# Nanobody variants against a Paraburkholderia ABM domain

The starting design is a nanobody that lies across helices, loops and a short stretch of strand on an ABM domain-containing protein from Paraburkholderia.

Target: MIRINTNGTEAWMIVAIGRFYLRADNISHFEAAWLRVCPLFTNKPGYRGHRLGPQCEDEGCYVLEVEWDSLDAQSAFMMHGDFQTFLHALWPYFSADPDLYHFEPLAQPSRFPAI

Starting design: QVQLQESGGGLVQPGGSLRLSCAASGFTSGDIYDSWVRQAPGEGREWVSTIDVNTGSTYYADSVEGRFTIARDNVKNTLYLLMDSLKSDDTAVYYCARIVIRGFRIMKFYWGQGTQVTVSS

Predicted starting complex, target first:
């Protein structure tokens, strides 16, 4: 879904959130697979950055945050053959269906200078 | 809900062939990917092959490309894995799985119970 702001332009970026549920005995396998395949999406058009890590409240849940120029950019990656390789390396370790959603951050860069 | 049941595993000699089947029941809509995944004792799960149910496009892990063939009978709602030139390294429990993707918000995974393939000399 693409949002158009009041001046008729598309959102300046989209943040994709995935919450992935893993059994404890699959965590190390998942992390190794992640390191091997995450380069498959980091060089795609419209990619801006990502973070992945265990949820503080539930260490069996991993949270992936990916910044894209647009939903179209993410959709283009999902139609790319590298998406199949990326997906197939990771999904066998999931213990439940992931939660997937997107949000449009309020304007401005999300980065702050380190103190 | 989707249920998946594998069959066709067994003991086979190196260089032999085997055909696995996965009968699917239930209805799903969306972008549907039917897959084979294997797991050898003491190892992590290894993706083997996927077929895009809607387009017929097929994908293979490097370790099996050229030796294994994934196919689907849409009338019988049955997924197949034709395994040729089997090696001892192919010994594993083979699972079929279905991935259903709808847009950017829904990704569901359905797993079969697994069938044992043993390649021994």
């Amino acid at each position: 879904m693409i949002r158009i702001n009041t001046n008729g332009t598309e959102a300046w970026m989209i943040v994709a959130i995935g919450r992935f549920y893993l059994r404890a005995d699959n965590i190390s396998h998942f992390e190794a697979a992640w390191l091997r395949v995450c380069p498959l999406f980091t060089n795609k058009p419209g990619y801006r950055g990502h973070r992945l890590g265990p949820q503080c409240e539930d260490e069996g849940c991993y949270v992936l945050e990916v910044e894209w120029d647009s939903l179209d950019a993410q959709s283009a990656f999902m139609m790319h053959g590298d998406f199949q390789t990326f997906l197939h390396a990771l999904w066998p370790y999931f213990s439940a269906d992931p939660d997937l959603y997107h949000f449009e951050p309020l304007a401005q860069p999300s980065r702050f200078p380190a103190i | 809900q989707v249920q998946l049941q594998e069959s066709g595993g067994g003991l086979v000699q190196p260089g032999g062939s085997l055909r696995l089947s996965c009968a699917a029941s239930g209805f799903t809509s969306g972008d549907i990917y039917d897959s084979w995944v294997r797991q050898a004792p003491g190892e992590g799960r290894e993706w083997v092959s996927t077929i895009d149910v809607n387009t017929g496009s097929t994908y293979y892990a490097d370790s099996v490309e050229g030796r294994f063939t994934i196919a689907r009978d849409n009338v019988k709602n049955t997924l197949y894995l034709l395994m040729d030139s089997l090696k001892s390294d192919d010994t594993a429990v083979y699972y079929c799985a279905r991935i259903v993707i709808r847009g950017f918000r829904i990704m569901k995974f359905y797993w079969g119970q697994g069938t044992q393939v043993t390649v021994s000399s």

All structures and binding effects here are computed, and none is an experimental measurement. Numbering runs sequentially along each chain, without an antibody scheme, and residues belong to the binder unless marked as the target's.

S35, V37, A97, I99, F109 and W111 surround target W91. W47 and T50 meet target H88, while Y33 and Y59 lie against target Q84. Along CDR3, F104 rests on target L71, S75, M78 and H102, and M107 on target L87, P98 and L100. Each design is made from, and compared with, the incumbent, the best design so far.

## CDR3 and its CDR1 neighbours

Design 1 combines A97I, F104E and F109H in CDR3 and is predicted to bind far worse. The original A97 touches target W91, F104 covers a partly nonpolar patch, and F109 lies against target W91, F94 and P98. The variant has no reliable pose. Crowding, a buried charge or lost hydrophobic packing could each contribute.

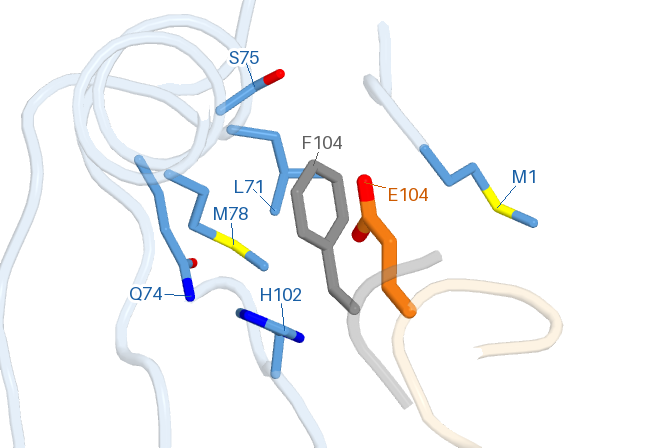
F104E laid onto the earlier pose near target L71, S75, M78 and H102, with the old side chain gray, the new one orange and target residues blue. Each close-up shows one of several predicted models, with close polar atoms joined by dashes; the description keeps to bonds found in a majority of the models.

With D31R in CDR1 and F104L and I106L in CDR3, design 2 has much higher predicted affinity and becomes the incumbent. D31 has no lasting contact, whereas the longer R31 hydrogen-bonds to the backbone of target M78 and touches target M79. L104 keeps the phenylalanine's partners and adds target Q74, and L106 only grazes target L100. Framework R45 meets target R23 but loses its hydrogen bond to the target P92 backbone. Arginine's reach and leucine's fit are both plausible, unseparated causes.

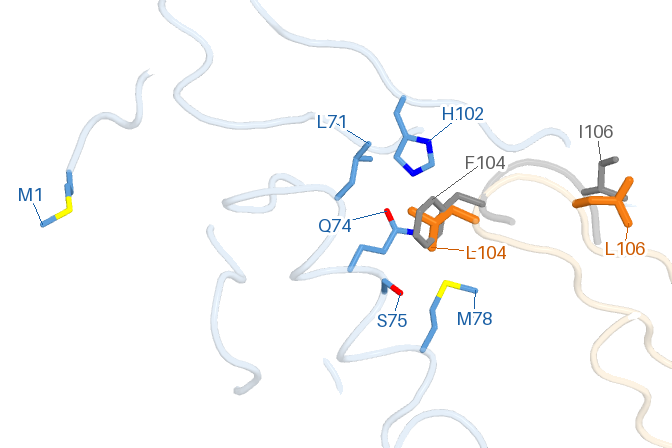
F104L and I106L, with target L71, Q74, S75, M78 and H102.

Design 3 carries M107Q alone, and the modelled interaction gets much weaker. Methionine sits among target L87, P98 and L100, all nonpolar. The variant cannot be placed with confidence, but since glutamine is similar in length, its polar amide is the likely problem.

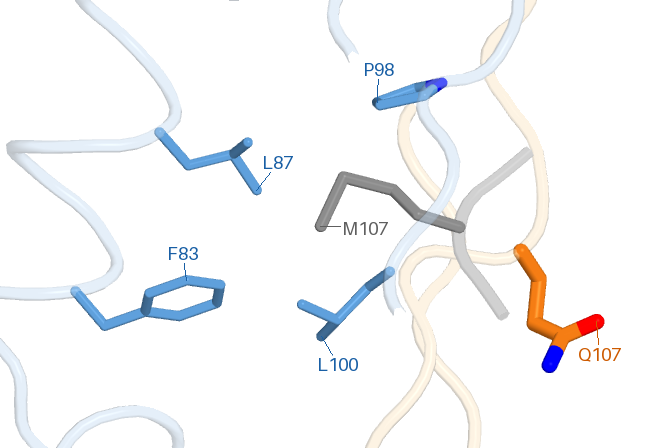
M107Q beside target F83, L87, P98 and L100.

Design 4, with I99V, M107N and F109G, is a far poorer predicted binder. In the incumbent, these CDR3 side chains together cover target L87, W91, F94, D97, P98 and L100. All three shrink and one turns polar, probably stripping away hydrophobic packing, and no dependable pose emerges.

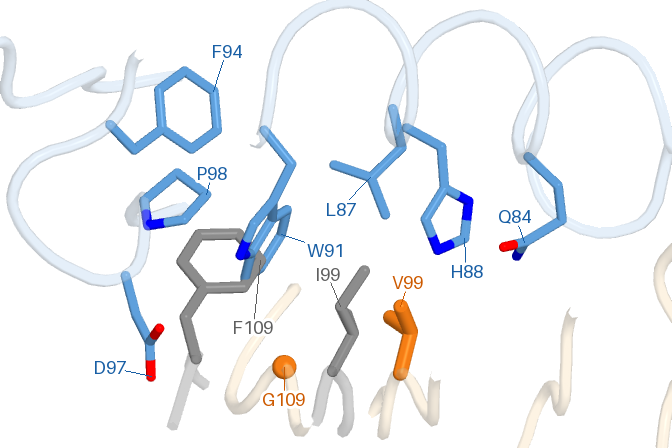
F109G and I99V, with target L87, W91, F94, D97 and P98.

In design 5, L104G is predicted to be very harmful. It removes the side chain that spans target L71, Q74, S75, M78 and H102, leaving the binding geometry uncertain. Lost packing is the simplest explanation, though glycine may also loosen CDR3.

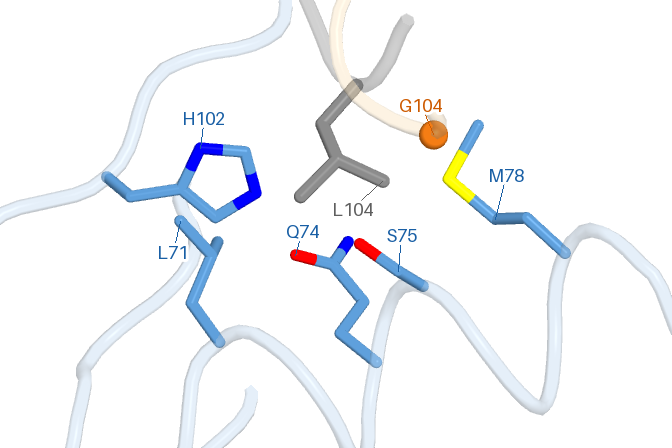
L104G near target L71, Q74, S75, M78 and H102.

Design 6 introduces I99M, and predicted affinity is lower. Isoleucine touches both target L87 and W91, while methionine keeps only the former, and R45 loses contact with target R23. A longer, more flexible chain seems to fit less well beside the tryptophan.

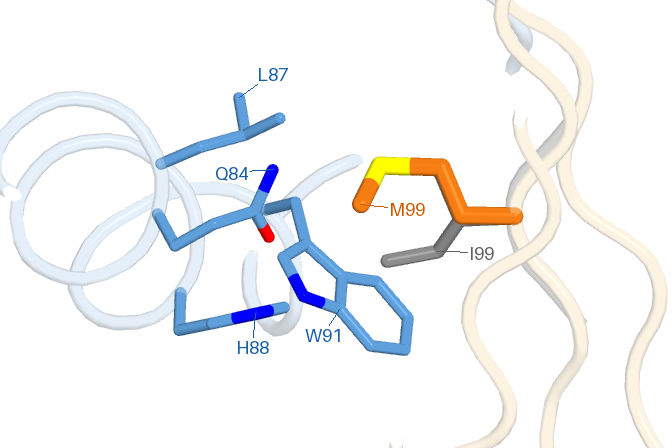
I99M with target Q84, L87, H88 and W91.

R105T makes design 7 a better predicted binder, and it is carried forward. Arginine only brushes target L100 and H102, whereas threonine settles against target L100. Its short, branched side chain may suit this nonpolar spot on the strand better than a long, charged one.

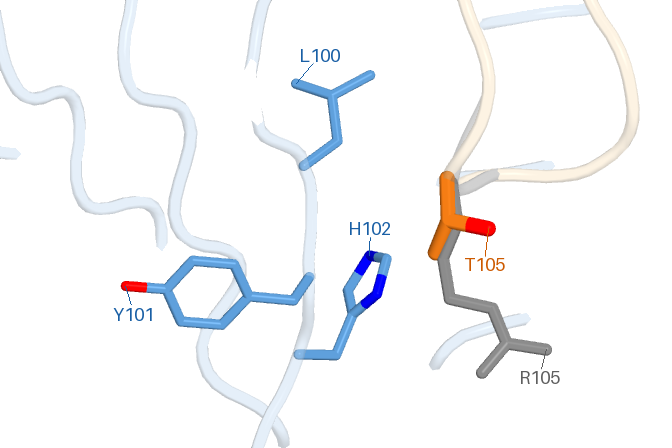
R105T beside target L100, Y101 and H102.

Design 8 brings together Y33I, L104V and M107D and is predicted to bind worse. I33 loses the tyrosine's hydrogen bond to target Q84. V104 gains a backbone hydrogen bond to target Q74 but gives up target L71 and M78, and D107 makes no stable contact. Elsewhere, D52 bonds to target Q84 and L106 reaches target P98, while R45 loses its backbone bond to target Y93. The nonpolar packing lost at 104 and 107 probably outweighs the gains.

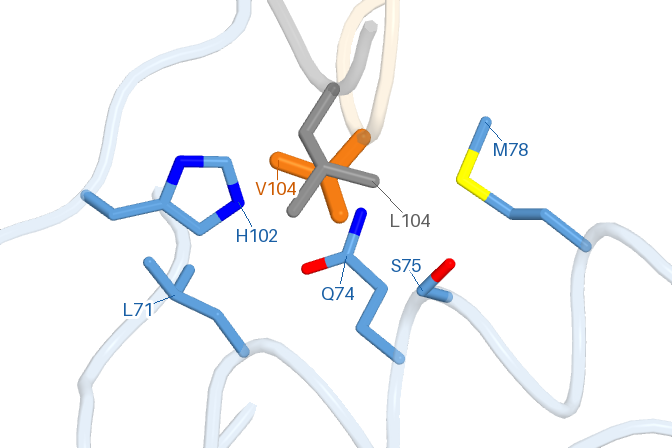
L104V with target L71, Q74, S75, M78 and H102.

Pairing Y33D with L104W in design 9 lowers predicted affinity sharply. D33 still hydrogen-bonds to target Q84 but lacks the ring's packing. W104 retains target M78 and H102 while losing target L71 and S75, which suggests that the indole fits the patch poorly. Either mutation could account for the drop.

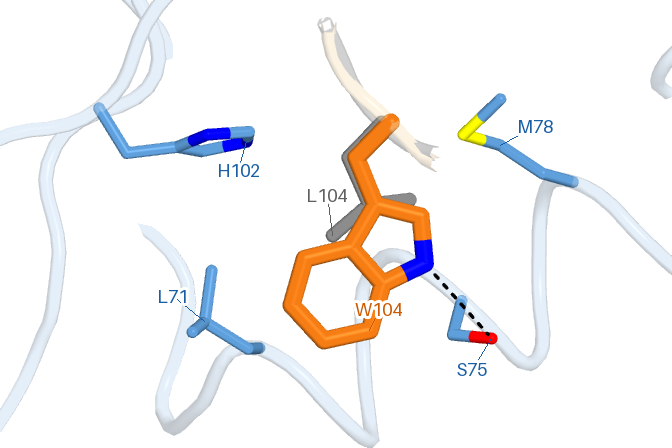
L104W near target L71, S75, M78 and H102.

## Along the target helix from Q84 to W91

Design 10 has Y33L in CDR1 and I99P in CDR3, and the modelled interaction gets stronger, making it the incumbent. L33 gives up the hydrogen bond to target Q84 and only skims target Q84, L87 and H88. P99 lies against target W91, as isoleucine does. These contacts do not explain the gain, although proline might stiffen the base of the loop.

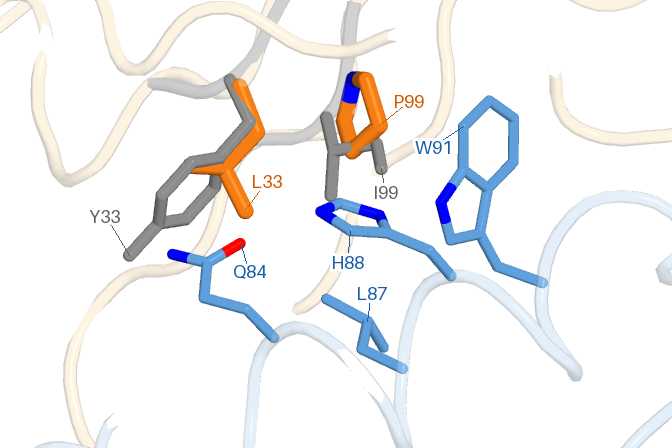
Y33L and I99P, with target Q84, L87, H88 and W91.

P99R, in design 11, is predicted to be harmful. Arginine stays against target W91 and adds hydrogen bonds to target Q84 and H88, which also gain packing from L33 and Y59, respectively. However, I101 comes away from target F83. That loss, or the cost of confining a long, charged side chain, may outweigh the new bonds.

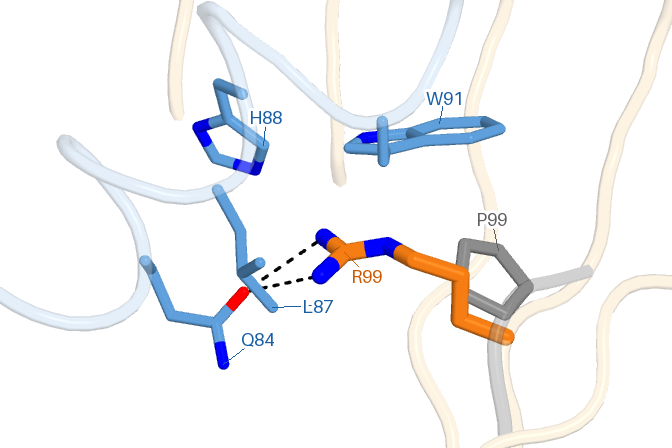
P99R beside target Q84, L87, H88 and W91.

## The polar rim and adjoining packing

Design 12 makes the CDR3 mutation K108R, and predicted affinity is essentially unchanged, so the incumbent keeps lysine. Both residues lie against target D97 and form a salt bridge with it, suggesting that either positive side chain serves.

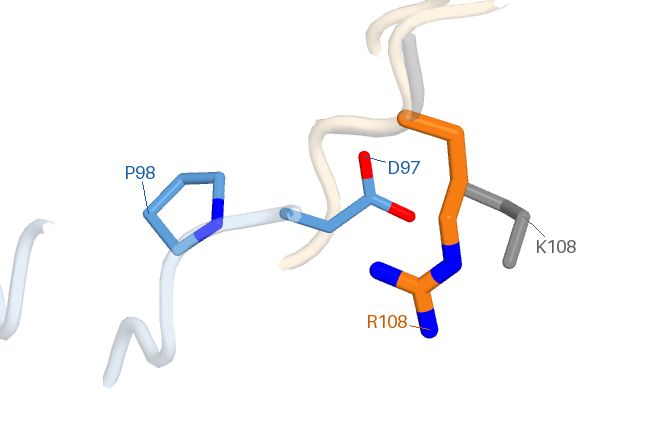
K108R with target D97 and P98.

R31S, D52T and F109Y together make design 13 a much poorer predicted binder. In the incumbent, R31 bonds to the target M78 backbone and rests on target F83, D52 in CDR2 hardly reaches target Q84, and F109 nestles among target W91, F94 and P98. Serine's short reach or tyrosine's added hydroxyl could be responsible, but there is no trustworthy pose to inspect.

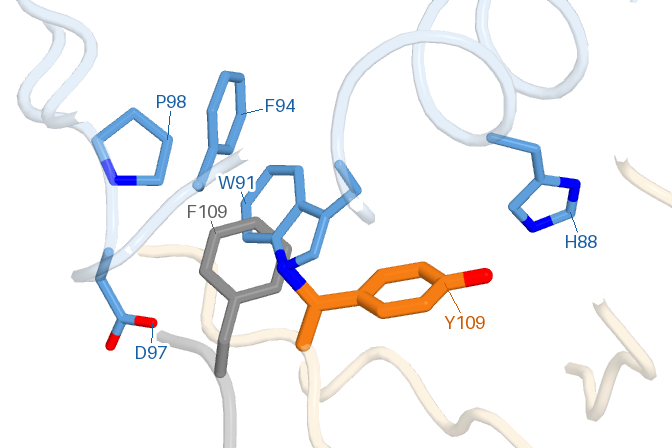
F109Y near target W91, F94, D97 and P98.

Design 14 alters CDR1 with R31K and S35T and is predicted to bind much worse. Lysine loses arginine's contacts with target M78 and F83 and only brushes target Q84. T35 touches target W91 as serine does, while M107 parts from target L87. Positive charge alone may be insufficient at 31, though threonine's extra methyl could also disturb the fit.

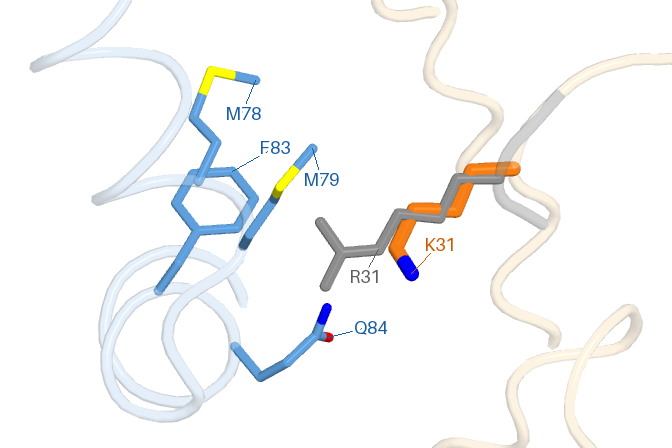
R31K with target M78, M79, F83 and Q84.

For design 15, carrying R31L, T105N and K108R, the modelled interaction is far weaker. No clear pose results. Leucine's side chain cannot supply the hydrogen bond to target M78, and asparagine offers target L100 a more polar partner than threonine. Since K108R alone is predicted to be harmless, suspicion falls on the other two.

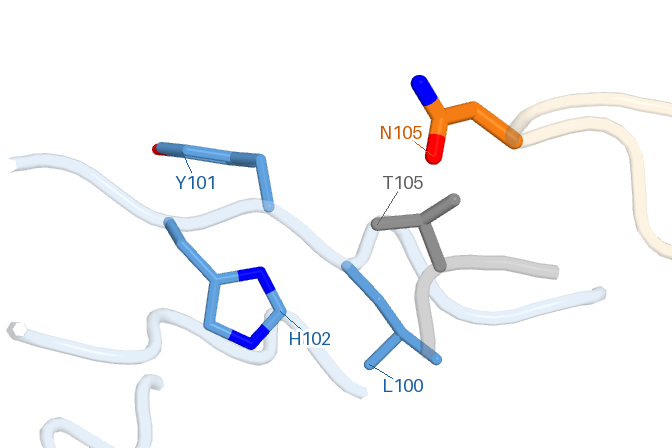
T105N laid onto the earlier pose beside target L100, Y101 and H102.

Design 16 combines S35W in CDR1 with I101N in CDR3, and predicted affinity is much lower. The small S35 sits against target W91, and I101 against target F83. Tryptophan may crowd the first site and asparagine may be too polar for the second, but the variant's placement is too uncertain to tell.

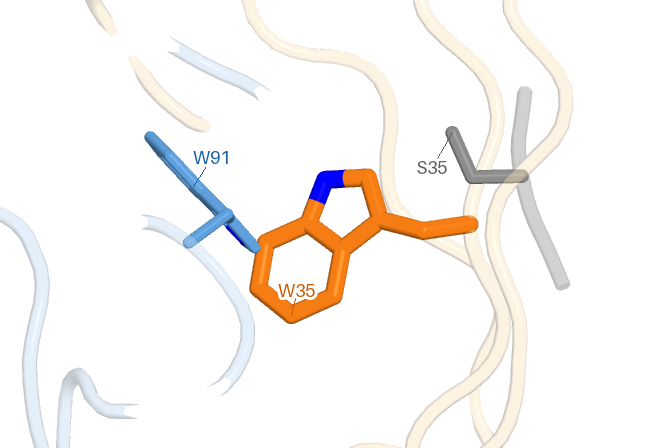
S35W beside target W91.

## What this target wants from a binder

Design 10 is the best overall and is predicted to bind far better than the start, with a confidently modelled interface. It carries D31R, Y33L, I99P, F104L, R105T and I106L.

Final design: QVQLQESGGGLVQPGGSLRLSCAASGFTSGRILDSWVRQAPGEGREWVSTIDVNTGSTYYADSVEGRFTIARDNVKNTLYLLMDSLKSDDTAVYYCARPVIRGLTLMKFYWGQGTQVTVSS

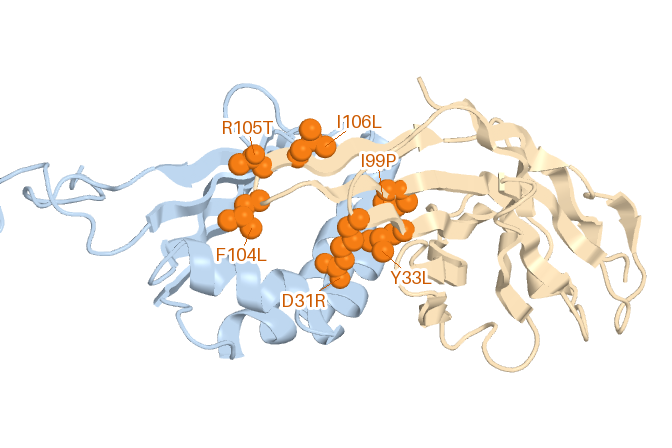
The whole final complex, with the target pale blue, the binder pale orange and side chains that differ from the start as orange spheres.

The predictions favor medium-sized hydrophobic side chains at two CDR3 positions: leucine at 104 against target L71, S75, M78 and H102, and methionine at 107 against target F83, L87, P98 and L100. Single mutations support the importance of both, and also favor threonine over arginine at 105.

Around target W91, the preferred arrangement has small S35 and A97, compact P99 and aromatic F109, backed by framework V37 and W111. At the rim, it has arginine at 31 reaching the target M78 backbone, nonpolar I101 on target F83, and lysine or arginine at 108 facing target D97. The evidence for 31, 35, 97, 101 and 109 comes only from combined mutations and is less certain.

The predictions argue against polar residues at 107, glycine at 104 and long side chains at 99, and more tentatively against bulk at 35 or tryptophan at 104. They also caution against trading nonpolar packing for extra hydrogen bonds.